The target was a hemerythrin-like domain-containing protein from Actinomycetes. Its site was mostly helical, running along residues 22 to 57 and taking in R150 and the loop residues P155 and L156. Nonpolar and small residues, including A26, L49, F50, G53 and F54, lay alongside the charged E25, R45 and E46.

Target sequence: MTEGEKARLIAWSNEMRAVHERLREALRATRASLREGRCGESATRELLLFCHGFCTALNGHHESEDRTLFPAIAAAYPDLRETLRQLEQDHSMISHLLTGLQASVDRSDPPDTLEQHLEGIAAVMENHFRYEERRLLTVLETLTLDRDLREALGPL

Starting sequence of the 83-residue minibinder: GDELEDLLERLRKRAKKEKDPRLKIMIYFVIIFVQTKFRHHHHHHDREEIIEMIEELIDLLDRKKDHKSRKILEEVYDFLRSQ

Backbone model:
Amino acid sequence: MTEGEKARLIAWSNEMRAVHERLREALRATRASLREGRCGESATRELLLFCHGFCTALNGHHESEDRTLFPAIAAAYPDLRETLRQLEQDHSMISHLLTGLQASVDRSDPPDTLEQHLEGIAAVMENHFRYEERRLLTVLETLTLDRDLREALGPL
Amino acid sequence: GDELEDLLERLRKRAKKEKDPRLKIMIYFVIIFVQTKFRHHHHHHDREEIIEMIEELIDLLDRKKDHKSRKILEEVYDFLRSQ
């Protein structure tokens, strides 16, 4: 590979790490908004923005991986297909948990209930990110994929 | 299209530099909602919710004295209202 070709490649390993860090930041901000939120319509709207925004961002990240990034990895590295299947199963589980949070938010459950949802999601998401990074980052260092960053890794 | 995308990319660059984590994430989430819910949904309810979120964020950016981000978001607001 020429030097010019390397300079035009997206560093998918760096981009996955960056998206995961932004999602961790988003989750921390969402949990903080719950603890800070009291009094008034503005505080309620802010909590709704954070909870729904986080759910959209995390689901979008996983949907983009399932639709775009993971098929590209499977095509280039067929030995990883079982690993990718396990990761997609994690995405399904996380999506289910996010649906529970969204429903809880929509029915205005008390802050302690919302925090319980977020705590469970935080633990599962962190375990999933660590496993995904451990299994895929080395492969992503060499992956050539001519796709838009947000198409492969989601909106955040 | 391209005009709105340019505005959102400018706003995303501002959010990347933002040191207040709460404000940074609010900006990112508004960008996401505009890109996913506003442009692909013509339901009146979804449009009004997004517009209200933008108005509240504009007020917040003004209180935080982030006039550069506020101006970009005001241009987004004007663009969406002209549609």

All structures and binding outcomes here came from computation, not measurement. Each variant was made from and compared with the template, the best design up to that point. Changes always refer to the binder, whose second and third helices supplied most contacts.

## Variant 1

Changing R to K at position 12, F to Y at 29 and 33, and K to E at 37 was computed to be strongly negative for binding. No reliable complex emerged. The phenylalanines had packed around target L49 and G53, where added hydroxyls might fit poorly, but no change was tested alone.

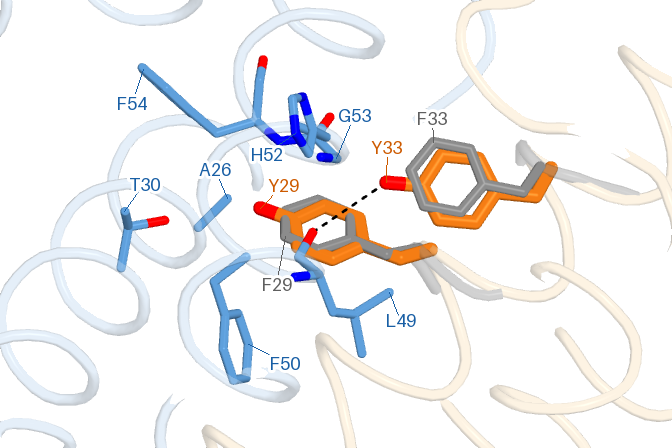
F to Y at 29 and 33 near target L49, F50 and G53, with old side chains gray, new ones orange and target residues blue. Here and below, any dashes link polar atoms that lie close in one sampled model; the discussion ignores those that don't recur across predictions.

## Variant 2

With E to D at position 56, the predicted advantage went to the variant, which became the template. The shorter acid stopped packing against target R45 but kept their salt bridge. Binder R22 gained a bridge to target E36, and binder M26 reached target E46, suggesting a better fit nearby.

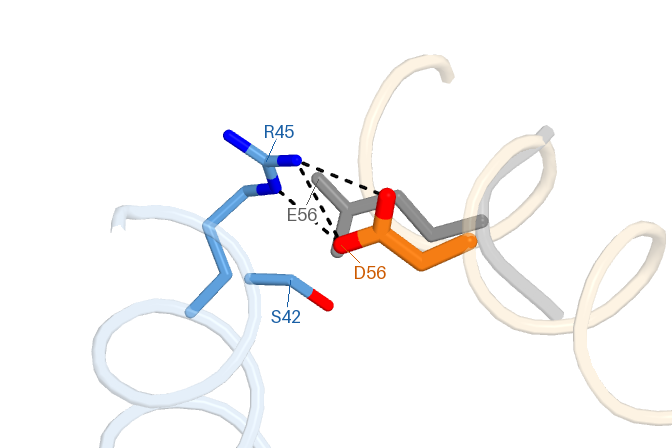
E to D at 56 beside target S42 and R45.

## Variant 3

Changing D to R at position 2, R to F at 22, M to A at 26 and M to L at 53 strongly disfavored modelled binding. Phenylalanine could not maintain the salt bridges to target E36 and E46, while alanine lost contact with target E46 and L49. Either loss could have contributed.

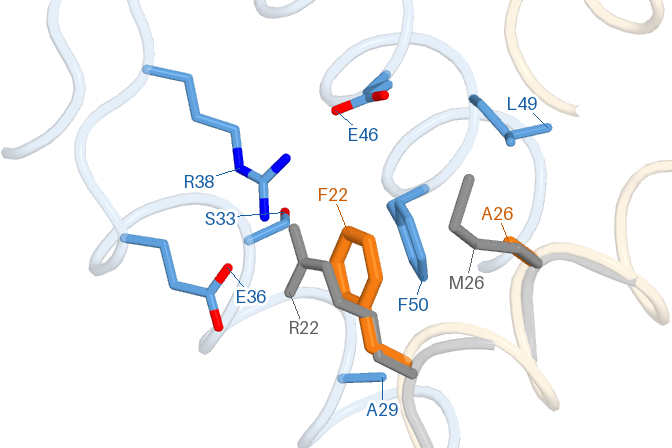
R to F at 22 and M to A at 26 near target E36, E46 and F50.

## Variant 4

Changing P to E at position 21 and R to K at 22 was expected to raise affinity, and both were carried forward. Proline had made no stable contact, whereas glutamate paired with target R28, despite approaching the like-charged target E25. Lysine preserved arginine's salt bridges, and binder K24 gained one with target E25.

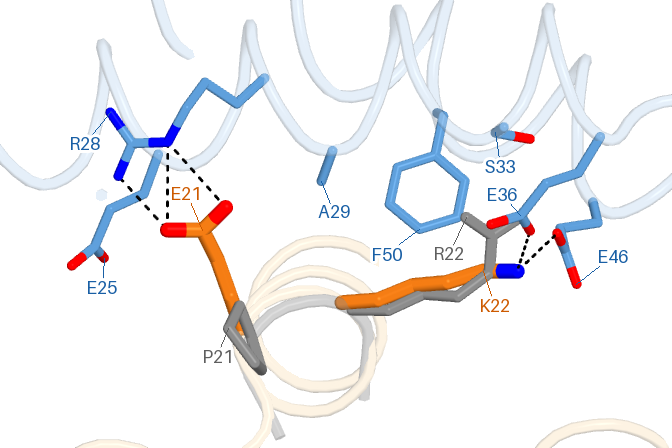
P to E at 21 and R to K at 22 near target R28, E36 and E46.

## Variant 5

I to A at position 32 gave a variant predicted to bind much more loosely. Isoleucine had lain against target T56 and P155; alanine touched A57 and P155. The small methyl group probably left this space underfilled.

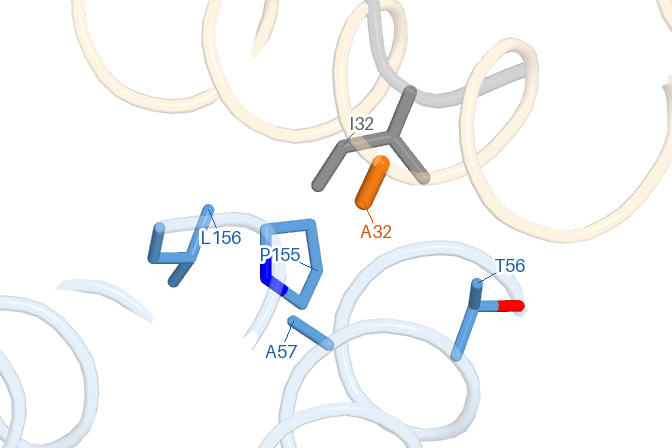
I to A at 32 near target T56, A57 and P155.

## Variant 6

Changing K to D at position 22, Y to D at 28, I to L at 32 and E to I at 52 had a large negative effect on computed binding. D22 lost the bridges to target E36 and E46, which would repel an acid. D28 only grazed target L156, and I52 left target R45. L32 retained its contacts.

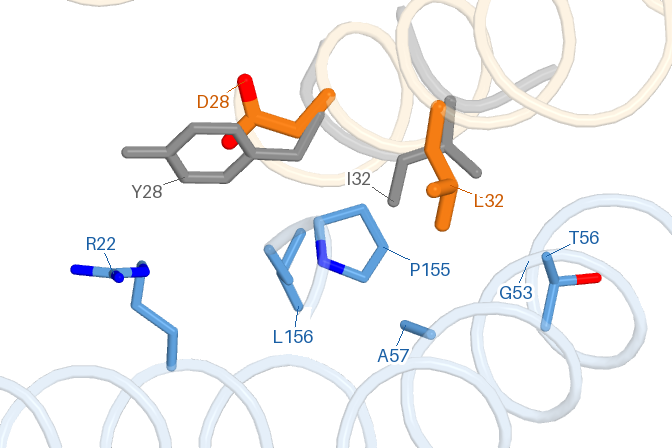
Y to D at 28 and I to L at 32 near target R22, P155 and L156.

## Variant 7

Changing E to V at position 21, I to V at 25, M to Q at 26 and E to R at 74 produced a predicted tie, so the template stayed. The bridge to target R28 disappeared, but V25 kept most of its packing, and glutamine, similar in length to methionine, still reached target L49 and F50. Position 74 lay outside the interface.

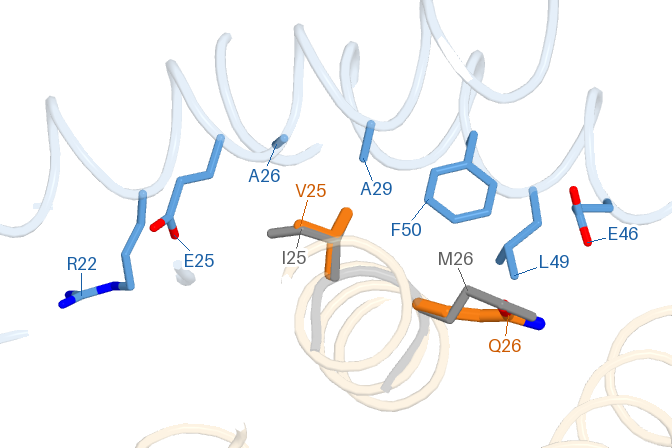
I to V at 25 and M to Q at 26 near target A26, L49 and F50.

## Variant 8

Changing M to L at position 26 and F to I at 29 strongly disfavored predicted binding. Leucine kept methionine's partners, but isoleucine lost target A26 and F54. A short, branched side chain probably could not span the surface the ring had covered.

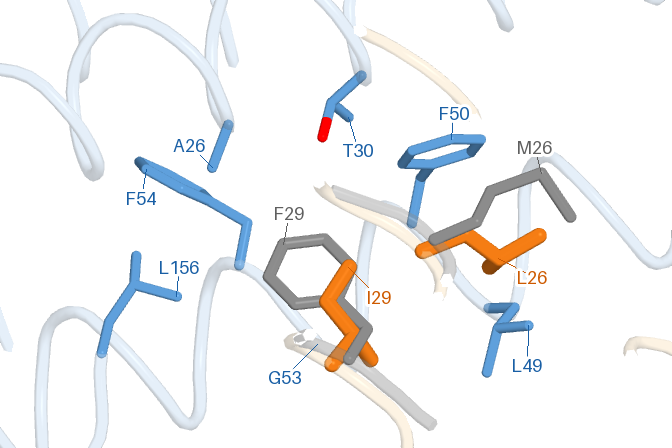
M to L at 26 and F to I at 29 near target A26, F50 and F54.

## Variant 9

Changing E to I at position 9, E to M at 21, I to A at 25 and F to M at 29 was expected to lower affinity sharply. The complex could not be modelled with confidence. Removing the acids paired with target R150 and R28 while shrinking two side chains against target A26 and F50 may have cost too much together.

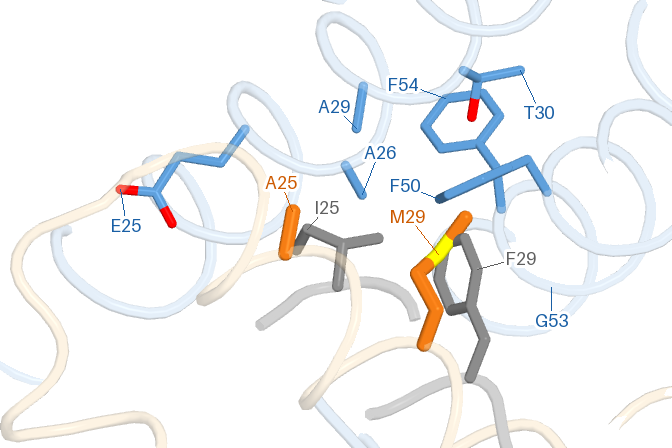
I to A at 25 and F to M at 29 near target A26, F50 and F54.

## Variant 10

Changing R to E at position 12, F to V at 29, I to L at 32 and F to H at 33 pointed to much looser predicted binding. No dependable arrangement was found. Small valine and polar histidine were plausibly poor substitutes for the rings around target L49 and G53.

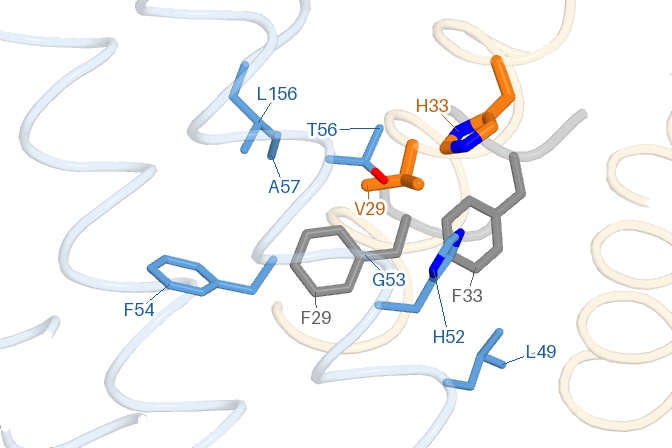
F to V at 29 and F to H at 33 near target L49, H52 and G53.

## Variant 11

Changing E to K at position 21 and M to L at 53 was negative for computed binding. K21 gave up target R28 and paired with target E25, while binder K24 lost that partner, suggesting competition between the lysines. L53 kept target L49 and added R45.

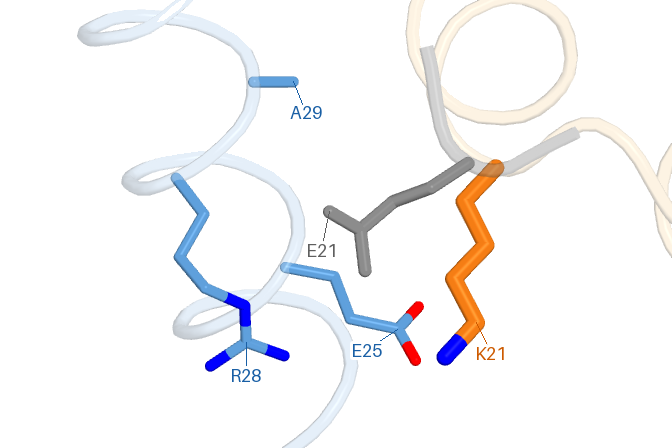
E to K at 21 beside target E25 and R28.

## Variant 12

Changing E to R at position 9, Y to F at 28, F to Y at 29 and M to Y at 53 left the template with a large predicted advantage. The binder shifted: position 9 lost target R150, 28 lost target L156, and 29 traded target L49 for A57. Y53 hydrogen-bonded to the target L49 backbone, but the bulkier tyrosines may have displaced the helices.

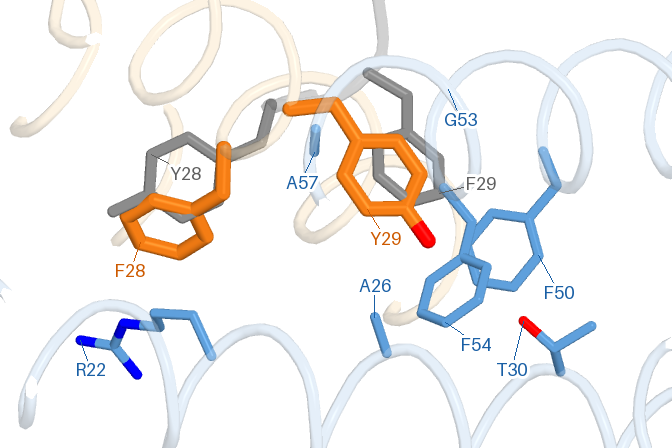
Y to F at 28 and F to Y at 29 near target R22, F50 and A57.

## Variant 13

Changing I to L at position 25 and Y to F at 28 disfavored modelled binding. Leucine lost target E25 and A29, and the ring, lacking its hydroxyl, lost target R22. Salt bridges from binder E21 and K24 also vanished, so small shape differences apparently disturbed their neighbors.

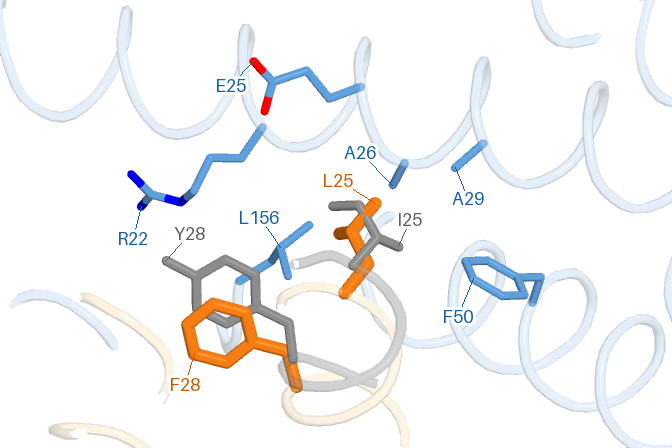
I to L at 25 and Y to F at 28 near target R22, E25 and A29.

## Variant 14

I to V at position 25 was expected to leave affinity intact, and was not adopted. Valine, branched close to the backbone like isoleucine, still packed against target E25, A26, A29 and F50. The extra carbon seemed dispensable.

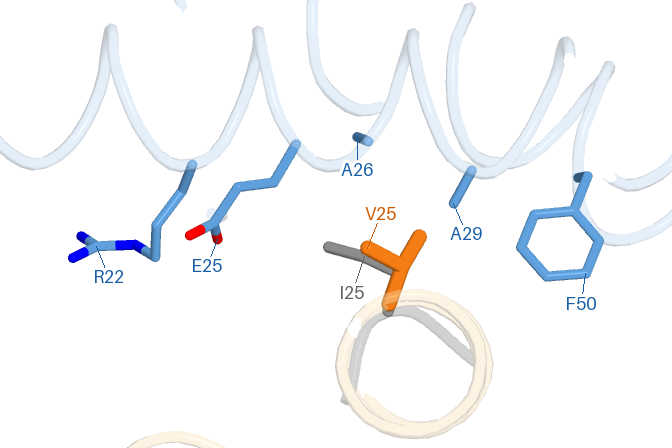
I to V at 25 near target A26, A29 and F50.

## Variant 15

K to H at position 24 was predicted to loosen binding greatly. The salt bridge to target E25 became a hydrogen bond, and binder V30 lost target L49. Shorter and mostly uncharged, histidine was probably a poorer partner for the acid.

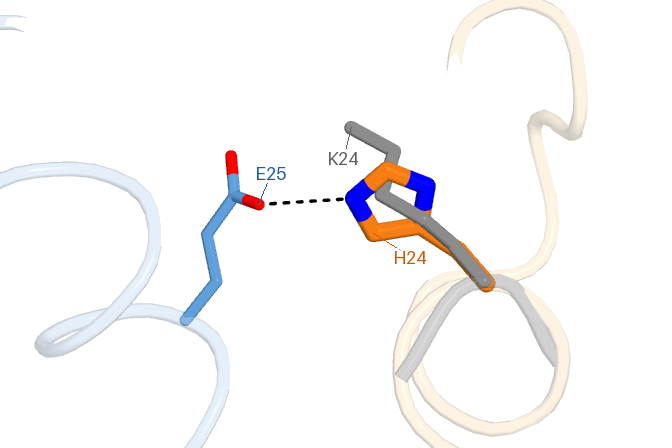
K to H at 24 beside target E25.

## Variant 16

Changing E to R at position 9 and I to V at 25 left computed binding flat and the template in place. Valine kept its contacts, while target R150 lost both its bridge to position 9 and its packing with binder R12. These contacts apparently contributed little.

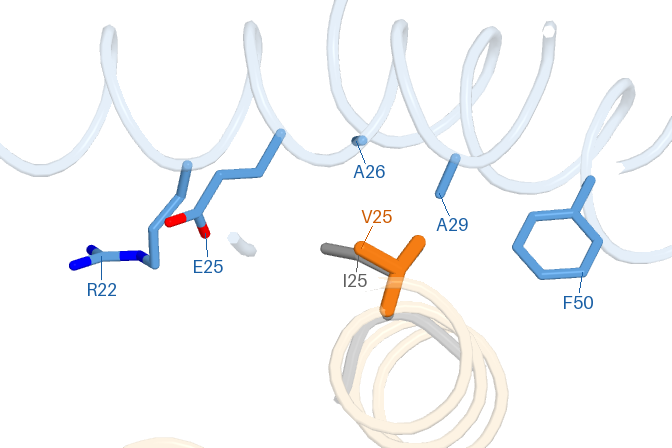
I to V at 25 near target E25, A26 and F50.

## Variant 17

Changing I to V at position 25, V to I at 30, E to M at 49 and E to L at 52 gave the variant the predicted advantage, making it the template. V25 lost target E25, and I30 stayed on target L49. M49 newly packed against target R45, as did L52 in place of a salt-bridging glutamate. Covering the arginine's hydrocarbon stem may have helped, although individual contributions were unresolved.

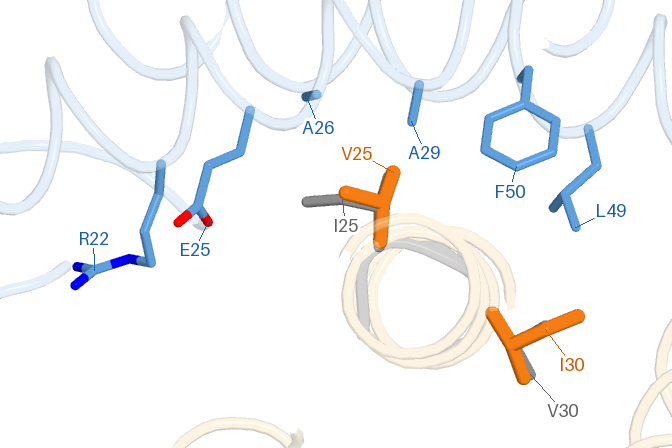
I to V at 25 and V to I at 30 near target A26, L49 and F50.

## Variant 18

Changing L to K at position 60 and L to V at 80 disfavored predicted binding. Neither leucine had steadily touched the target. K60 paired with target E46 but approached the positive target R38; V80 made no contact. Repulsion or poorer packing within the binder could have been responsible.

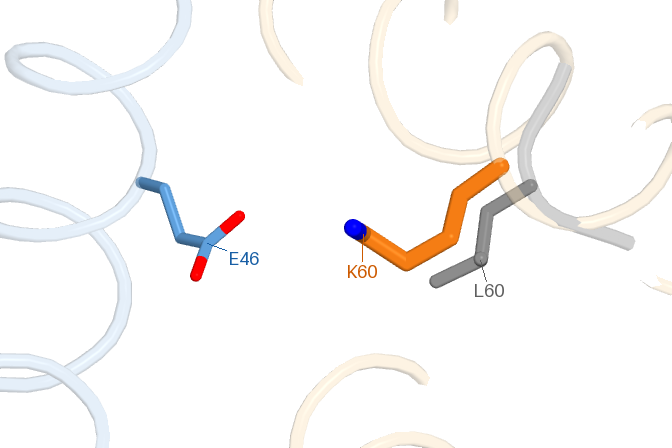
L to K at 60 beside target E46.

## Variant 19

Changing E to R at position 9, F to L at 29, F to N at 33 and L to F at 52 was expected to reduce affinity substantially. L29 lost target A26 and F54, while N33 lost target H52 and G53 and merely brushed L49. F52 stayed on target R45, and position 9's bridge had seemed dispensable earlier, leaving the lost rings as the likeliest cause.

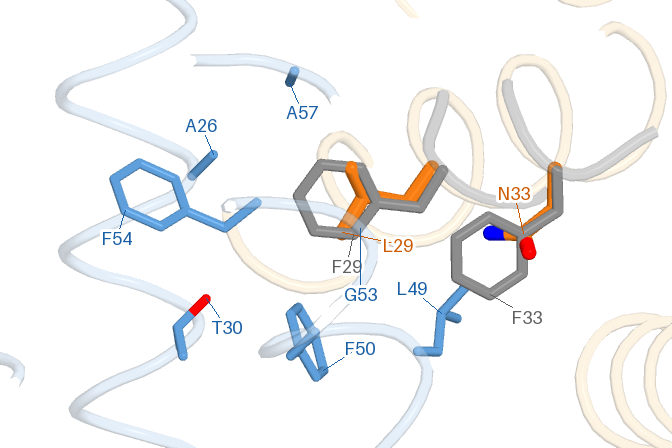
F to L at 29 and F to N at 33 near target L49, G53 and F54.

## What the target wants

Variant 17 was the best overall, with a confidently modelled interface and predicted binding far better than the start. It combined the changes from variants 2, 4 and 17.

Final sequence: GDELEDLLERLRKRAKKEKDEKLKVMIYFIIIFVQTKFRHHHHHHDREMIILMIEDLIDLLDRKKDHKSRKILEEVYDFLRSQ

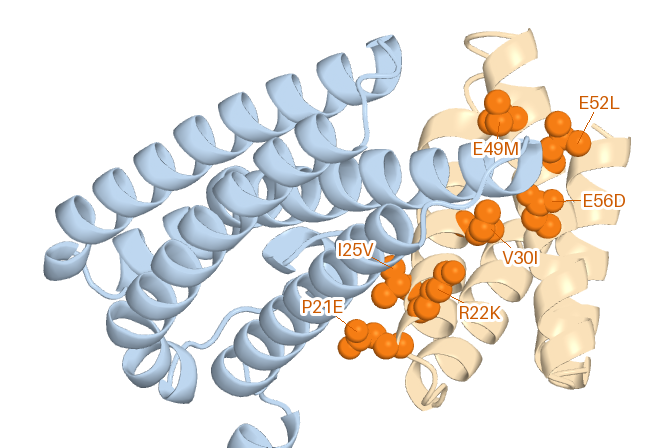
The final complex, with the target pale blue, the binder pale orange and side chains differing from the start as orange spheres.

The predictions favored a nonpolar center on the binder's second helix. F29 and F33 covered the target surface around L49 and G53, and every variant replacing either fared far worse, though always with other changes. Position 32 called for isoleucine's bulk over alanine, while 25 accepted isoleucine or valine. Y28 and M26 extended the packing, with glutamine tolerated at 26 in one combination.

Around this center, the predictions favored binder K24 against target E25, a positive residue at 22 against target E36 and E46, and an acid at 56, preferably aspartate, against target R45. Nonpolar binder residues 49, 52 and 53 also flanked that arginine in the best design. Salt bridges from positions 9 and 21 appeared less essential. The changes to avoid were those that shrank the central side chains, added polarity to the two phenylalanines, or removed the positive charge at 22 or 24.